# Side-chain swaps in a minibinder against a Burkholderia SecDF P1 head subdomain-containing protein

The starting design was a strand-rich, 67-residue minibinder directed at a SecDF P1 head subdomain-containing protein from Burkholderia ubonensis. All complexes described here were modeled, and every binding outcome is a prediction drawn from them.

Target sequence: MSLRWAALFCACGLSTTVFAEPALFQLNSSCDFSDISLRIYKDGPYNSVTQEIPVSLYVTLTPDAQARMTEVTSRNLKKEIALVIDGKQIRVITVQEVIHNSNLQIPLNHRDVYDLLPKLLVKKEVGACSSR

Starting design: MKYYDLYIEDENLTLSLGDDRTITIPPSSDDGDSVEIYIDDDDEITFYYGNVKITFSDDSVTLTIKR

In silico complex, binder last:
Amino acid sequence: MSLRWAALFCACGLSTTVFAEPALFQLNSSCDFSDISLRIYKDGPYNSVTQEIPVSLYVTLTPDAQARMTEVTSRNLKKEIALVIDGKQIRVITVQEVIHNSNLQIPLNHRDVYDLLPKLLVKKEVGACSSR
Amino acid sequence: MKYYDLYIEDENLTLSLGDDRTITIPPSSDDGDSVEIYIDDDDEITFYYGNVKITFSDDSVTLTIKR
């Protein structure tokens, strides 16, 4: 990684660190998931501070949602994207490669489980996702 | 050691992750729900409640949600 522009010659420098906001990838659980499961592990790597039981959300994206995932990851290679489900930001991830598959494993903290799971349990209403 | 609990209370399946919050899963119908337990050759135990299939394995429990 080149540092040739670094303002090392000016101690205070005009170093303005600009953090670009991550692109948002928004998912609607009622319309964008065809399969949903939640796995609660009996053991695993705990956050040493919270000691929360590990929980992962497994989803299969609809074809339209999968296409959006491929597009957003292709546009943001080596950049961060923010994963948002039902209006809740779950995590910020760095895109290492374009994602072409429809199966996602999303680690959740317990607060995310309590906030999301009731929404995931709601049965799909007829016509709620028009022309999707 | 932290524990999760799955239990039936007031006809709802209740999940606790070892803290002060819970999630409740109502039955699919007031009169028609039964708990059916299946054990296959892989030692997985499966039962159904409402729109959720619950599978117990050696290292985890999985809630599969039917939409």

The binder's last strand paired with a target strand, its V61, L63 and I65 making backbone hydrogen bonds to target I40, L38 and I36. Binder D59 and S60 engaged target R39, while binder L17, R21, I23 and I25 lay along a helical face running from target H110 to L121. Each step swapped binder residues in the baseline, the best design at that point.

## R21L + I25L + R67E

Step 1, R21L + I25L + R67E, was predicted to be tolerated, with no gain. L21 traded a salt bridge to target D115 for nonpolar contact with target I40, H110 and Y114, and L25 still touched target L121. E67 lost the arginine's hydrogen bonds to the target backbone. Gains and losses may have cancelled, and the baseline stayed.

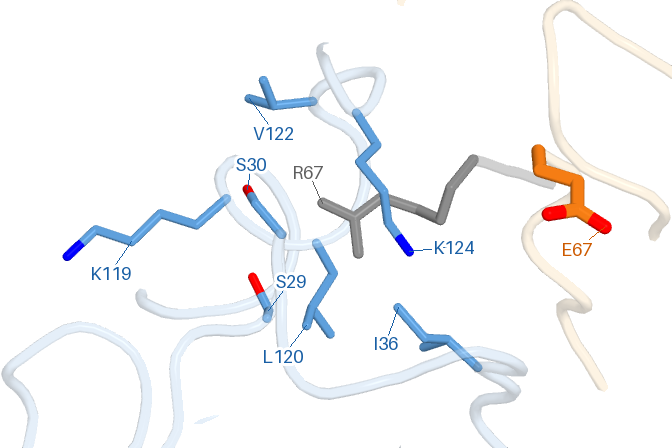
R67E near target S29, L120 and V122, with the old side chain gray, the new one orange and target residues blue. Here and below, any dashes link polar atoms that lie close in one sampled model; the text counts only contacts that most of the models share.

## L17Y + N51Q

Predicted affinity was essentially unchanged by L17Y + N51Q, which was not kept. The tyrosine hydrogen-bonded to target H110 but gave up the leucine's contacts with target V113 and Y114. Q51, a slightly longer amide, preserved the bond to the backbone of target L121.

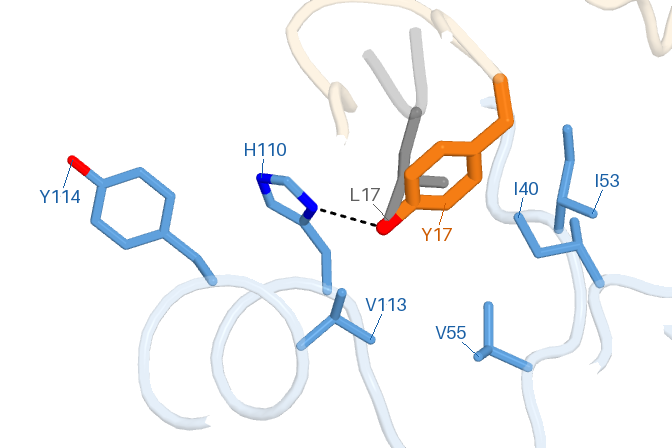
L17Y among target I40, V55, H110 and Y114.

## S60W + R67T

S60W + R67T underperformed severely in silico. Tryptophan still lay against target R39 and Y41 but lacked the serine's hydrogen bond to R39, and the neighboring salt bridge from binder D59 disappeared. T67 kept only its contact with target I36. Since step 1 had tolerated losing R67, position 60 was the likelier cause.

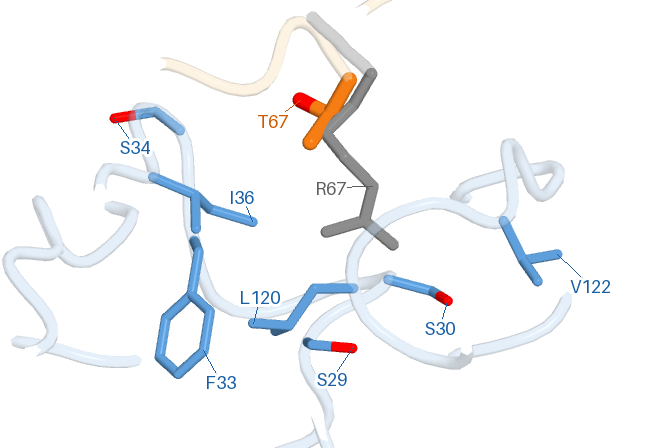
R67T beside target S29, I36, L120 and V122.

## L17Y + S60Q + T62Y

The predicted effect of L17Y + S60Q + T62Y was strongly negative. Y17 again bonded to target H110, and Q60 retained a hydrogen bond to target R39. However, Y62 now pressed against that arginine and binder D59 lost its salt bridge, suggesting that the larger side chains disturbed this site.

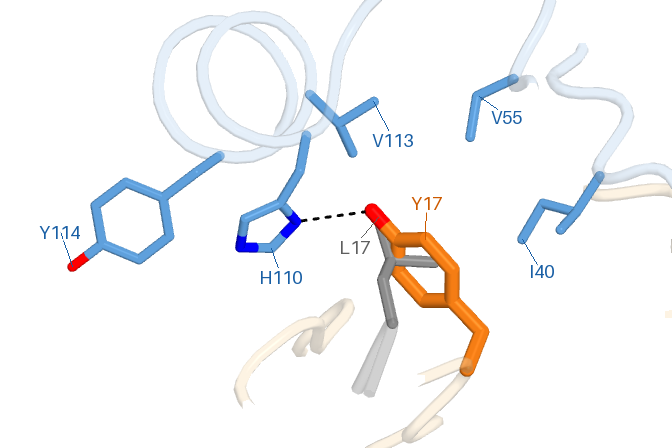
L17Y near target I40, H110 and Y114.

## Y4F + R21I

With Y4F + R21I, predicted affinity increased, and this design became the baseline. F4 kept the loop's contacts with target I40 and K42. On the binder's third strand, I21 rested against target H110 and Y114, giving up the salt bridge to target D115. The pose shifted, bringing binder D20 against target I53 and into a backbone hydrogen bond with H110. A branched hydrocarbon plausibly suited these rings better than a flexible, charged arginine, although neither swap was tested alone.

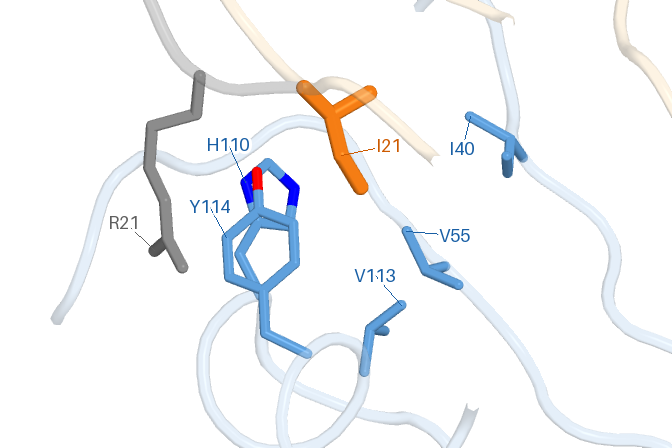
R21I beside target H110, V113 and Y114, with the old binder overlaid on the new pose.

## K2R + L6V + S28V

K2R + L6V + S28V outperformed the baseline in silico and was carried forward. Where lysine had only grazed the target, R2 formed backbone hydrogen bonds to target K42 and D43 and a further bond to Y46. Neither valine held a lasting target contact, so anchoring of the binder's N-terminal loop was the most visible explanation.

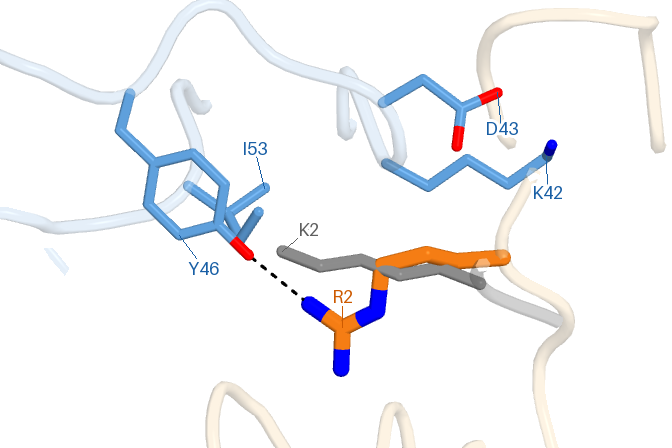
K2R near target K42, D43 and Y46.

## I21V + T62I

Predicted affinity fell sharply with I21V + T62I. The shorter valine still met target H110 but no longer reached Y114, while I62 gained contact with target R39. Binder R2 also lost its backbone bonds, hinting that the change spread across the interface.

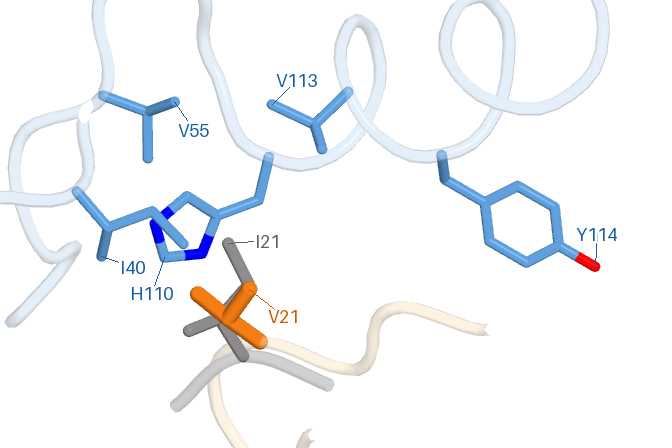
I21V near target H110, V113 and Y114.

## E44N + G50N + T64E

E44N + G50N + T64E was predicted to be damaging. N44 lay away from the interface, N50 brushed target K123, and E64 remained marginal to target I36 and S37. Binder R2 again lost its backbone bonds, but the swapped residues' own contacts did not explain the decline.

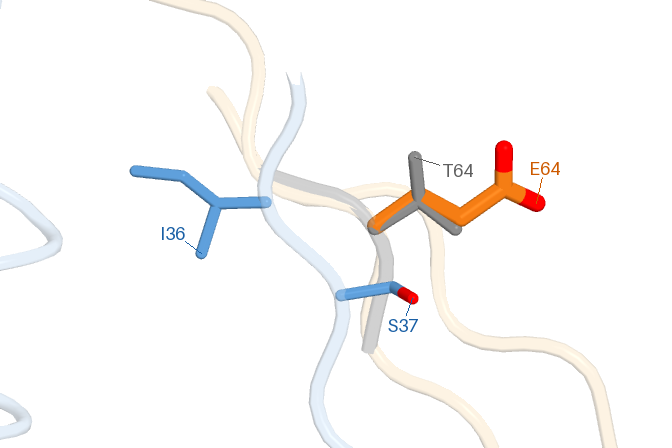
T64E beside target I36 and S37.

## I21V + F47Y

The pair I21V + F47Y underperformed in silico. Position 47 had no persistent target contact with either ring. V21 once more fell short of target Y114, and binder R2 lost its bonds to target K42, D43 and Y46.

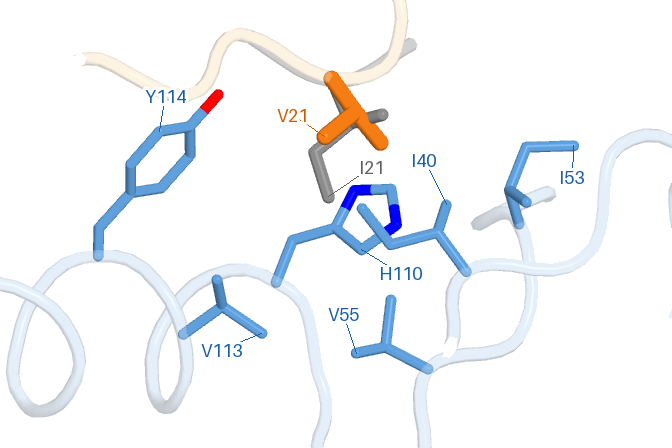
I21V with target I40, H110 and Y114.

## S16D + I21V + T46V

For S16D + I21V + T46V, the predicted effect was negative. D16 and V46 stayed off the interface, leaving V21's lost contact with target Y114 as the clearest direct change. Its recurrence in every valine variant suggested that the isoleucine's extra carbon mattered.

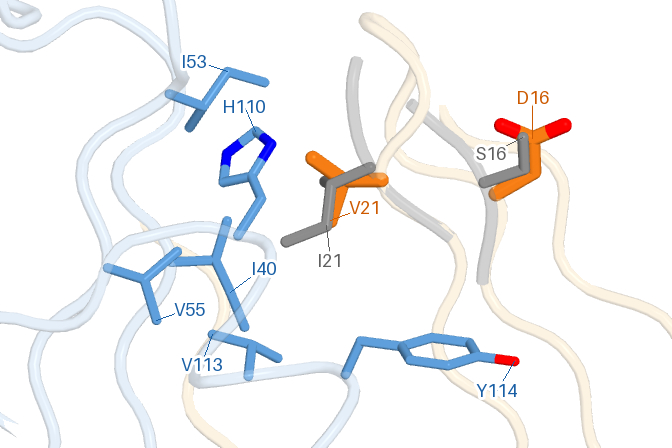
I21V and S16D with target I53, H110 and Y114.

## L63P + I65R

L63P + I65R was predicted to be highly damaging, and the binder could not be placed reliably. Proline lacks the amide hydrogen used in strand pairing, so it probably disrupted the bond to target L38. Arginine would have put a charge where I65 had nestled among target I36, L120 and L121. Either could have sufficed.

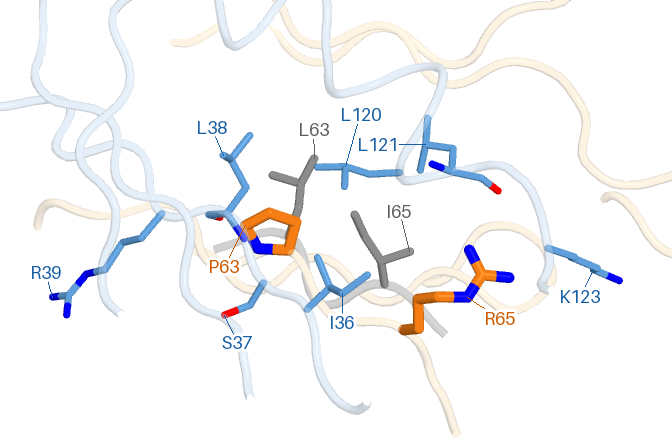
I65R and L63P near target I36, L38, L120 and L121, with the variant overlaid on the earlier pose.

## T24I + T62I

T24I + T62I performed on a par with the baseline in silico and was not adopted. I24 remained peripheral to target L121, and I62 again leaned on target R39. This tolerance of T62I pointed to I21V as the main liability in step 7.

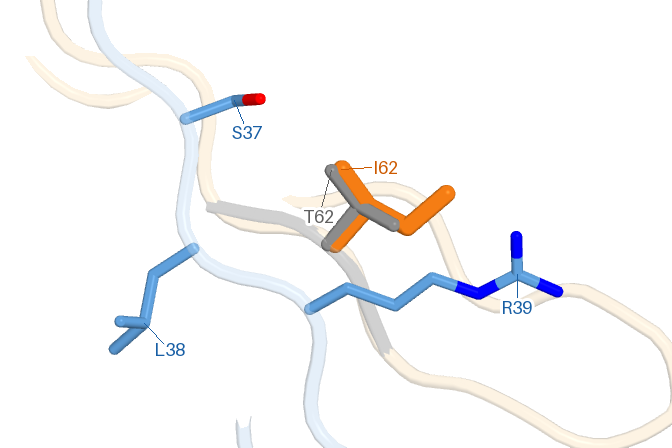
T62I beside target S37, L38 and R39.

## S57A + D58S

The predicted effect of S57A + D58S was neutral, leaving the baseline in place. A57 only skimmed target K42, as serine had. Position 58 bonded to K42 through its backbone, which probably made the acidic side chain dispensable.

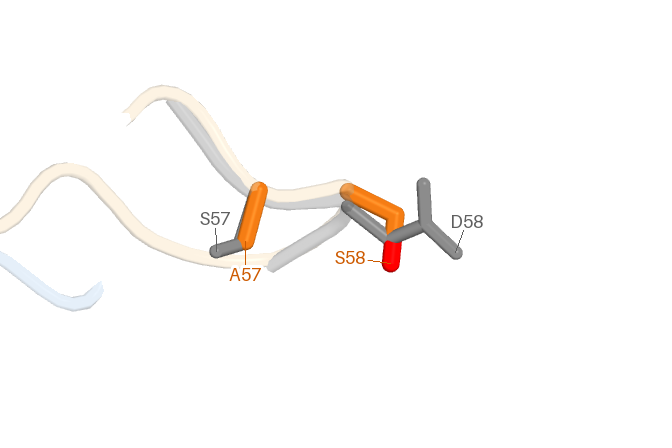
D58S and S57A, with no target residue close enough to be drawn.

## F4H + I21Y + S60A

F4H + I21Y + S60A brought a large decrease in predicted affinity. H4 bonded to the backbone of target Y41 but left K42, and the bulkier Y21 touched target R111 as well as H110 and Y114 in a shifted pose. A60 had no hydroxyl to offer target R39, and binder R2 lost its hydrogen bonds. With so many changes, no single swap could be blamed.

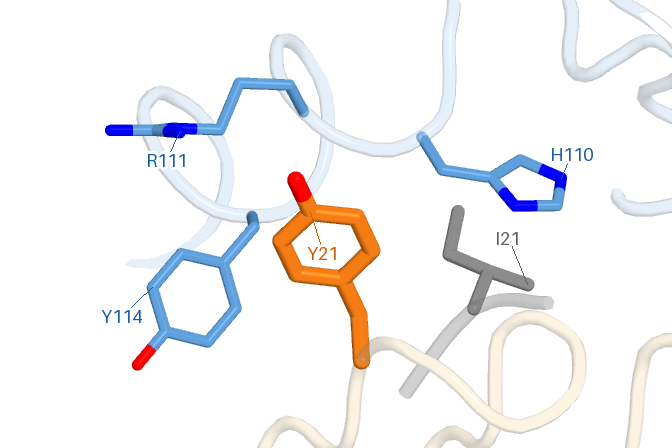
I21Y against target H110, R111 and Y114, with the old binder overlaid on the new pose.

## V52I + S60W

The predicted effect of V52I + S60W was heavily negative. I52 gained contact with target L121, but adjacent binder N51 lost its bond to that residue's backbone. W60 again forfeited the hydrogen bond to target R39. Larger, smaller and polar replacements for S60 had all accompanied steep declines, suggesting that both its compactness and its hydroxyl counted.

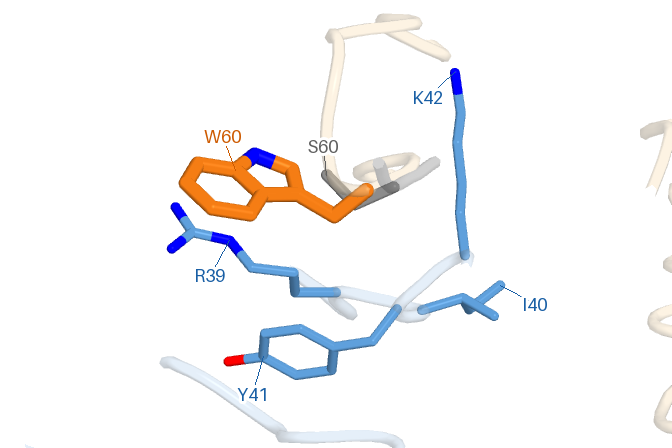
S60W beside target R39 and Y41.

## R2K + T22K + V28S

Predicted affinity decreased with R2K + T22K + V28S. K22 preserved the backbone bond to target Y114, and S28 merely grazed target K123. K2 kept the positive charge but lost the bonds to target K42, D43 and Y46. This partial reversal of step 6 supported a role for arginine beyond charge, without isolating it.

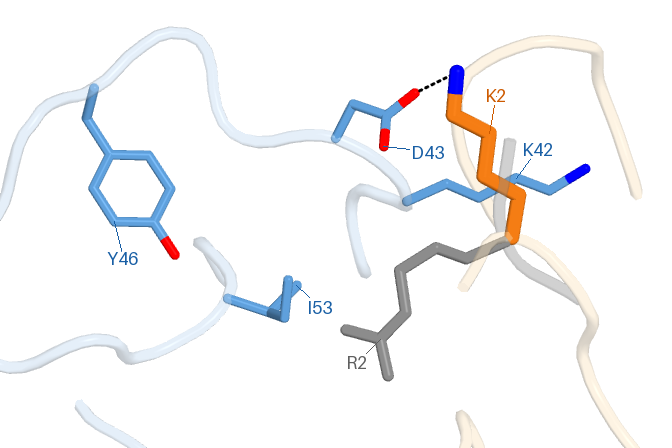
R2K near target K42, D43 and Y46.

## I23T + V52A + R67E

I23T + V52A + R67E underperformed drastically in silico and yielded no dependable binding arrangement. I23 had supplied hydrophobic contact with target I40 and L117, whereas V52 and R67 had been marginal to the baseline's interface. With R67E tolerated in step 1, the smaller, polar T23 was a plausible cause, though A52 might also have loosened the binder's fold.

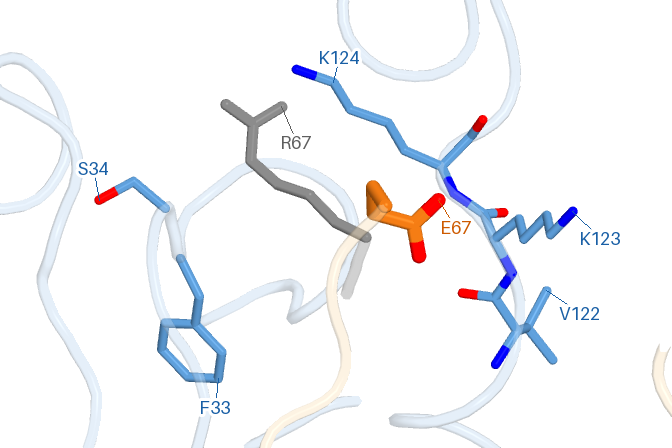
R67E near target V122, K123 and K124, with the variant overlaid on the earlier pose.

## I8L + D58E + T62I

I8L + D58E + T62I was predicted to be tolerated, but did not displace the baseline. L8 sat outside the interface, E58 retained the backbone bond to target K42, and I62 once more met target R39 without evident benefit.

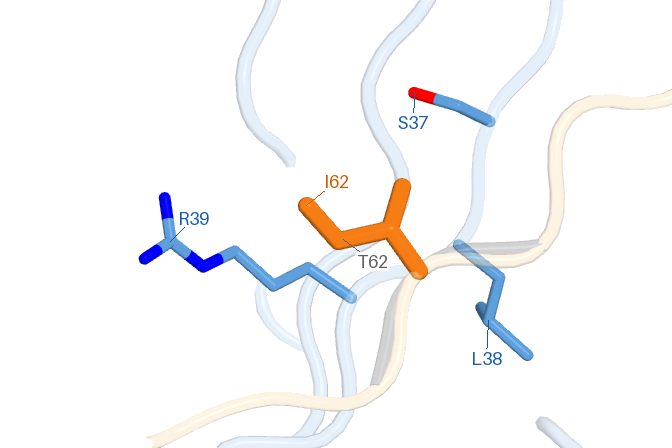
T62I alongside target S37, L38 and R39.

## N51L + D59Q

N51L + D59Q left predicted affinity about level and was not retained. L51 exchanged a hydrogen bond for nonpolar contact with target L121 and K123. Q59 kept its backbone pairing with target K42 but lost the salt bridge to R39, so that bridge's loss alone probably did not explain steps 3 and 4.

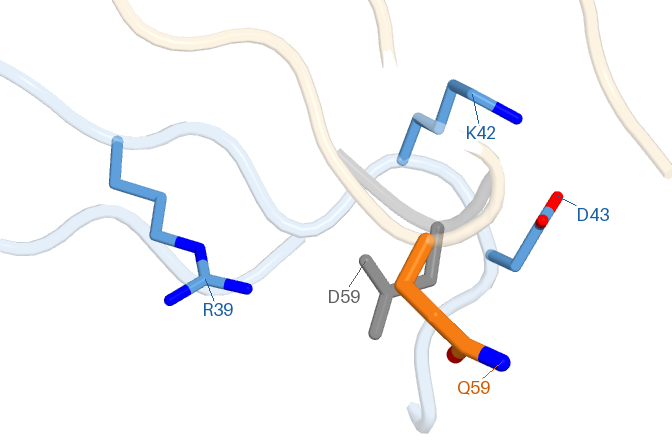
D59Q near target R39, K42 and D43.

## The resulting design

The best design came from step 6 and carried K2R + Y4F + L6V + R21I + S28V. It far outperformed the starting design in silico, with a confidently modeled interface.

Final design: MRYFDVYIEDENLTLSLGDDITITIPPVSDDGDSVEIYIDDDDEITFYYGNVKITFSDDSVTLTIKR

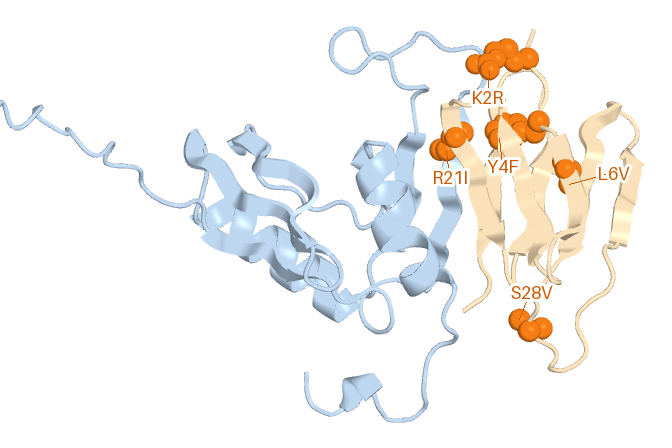
The whole final complex, with the target pale blue, the binder pale orange and side chains that differ from the start as orange spheres.

## What the predictions favor

The predictions favored an unbroken binder strand, through V61, L63 and I65, paired with target I40, L38 and I36. They also favored hydrophobic side chains facing the target's helical surface: I65 against L120 and L121, I23 against I40 and L117, and I21 spanning H110 and Y114. Compact, polar S60 suited target R39, while R2, with F4 nearby, suited the target loop containing K42, D43 and Y46.

Binder positions 51, 57, 58 and 59 tolerated the changes tried, and position 62 accepted isoleucine. The models argued against proline or buried charge in the pairing strand, a polar residue at 23, shortening I21, and replacing S60 or R2. Because the swaps always came in groups, these preferences remained inferences about individual positions.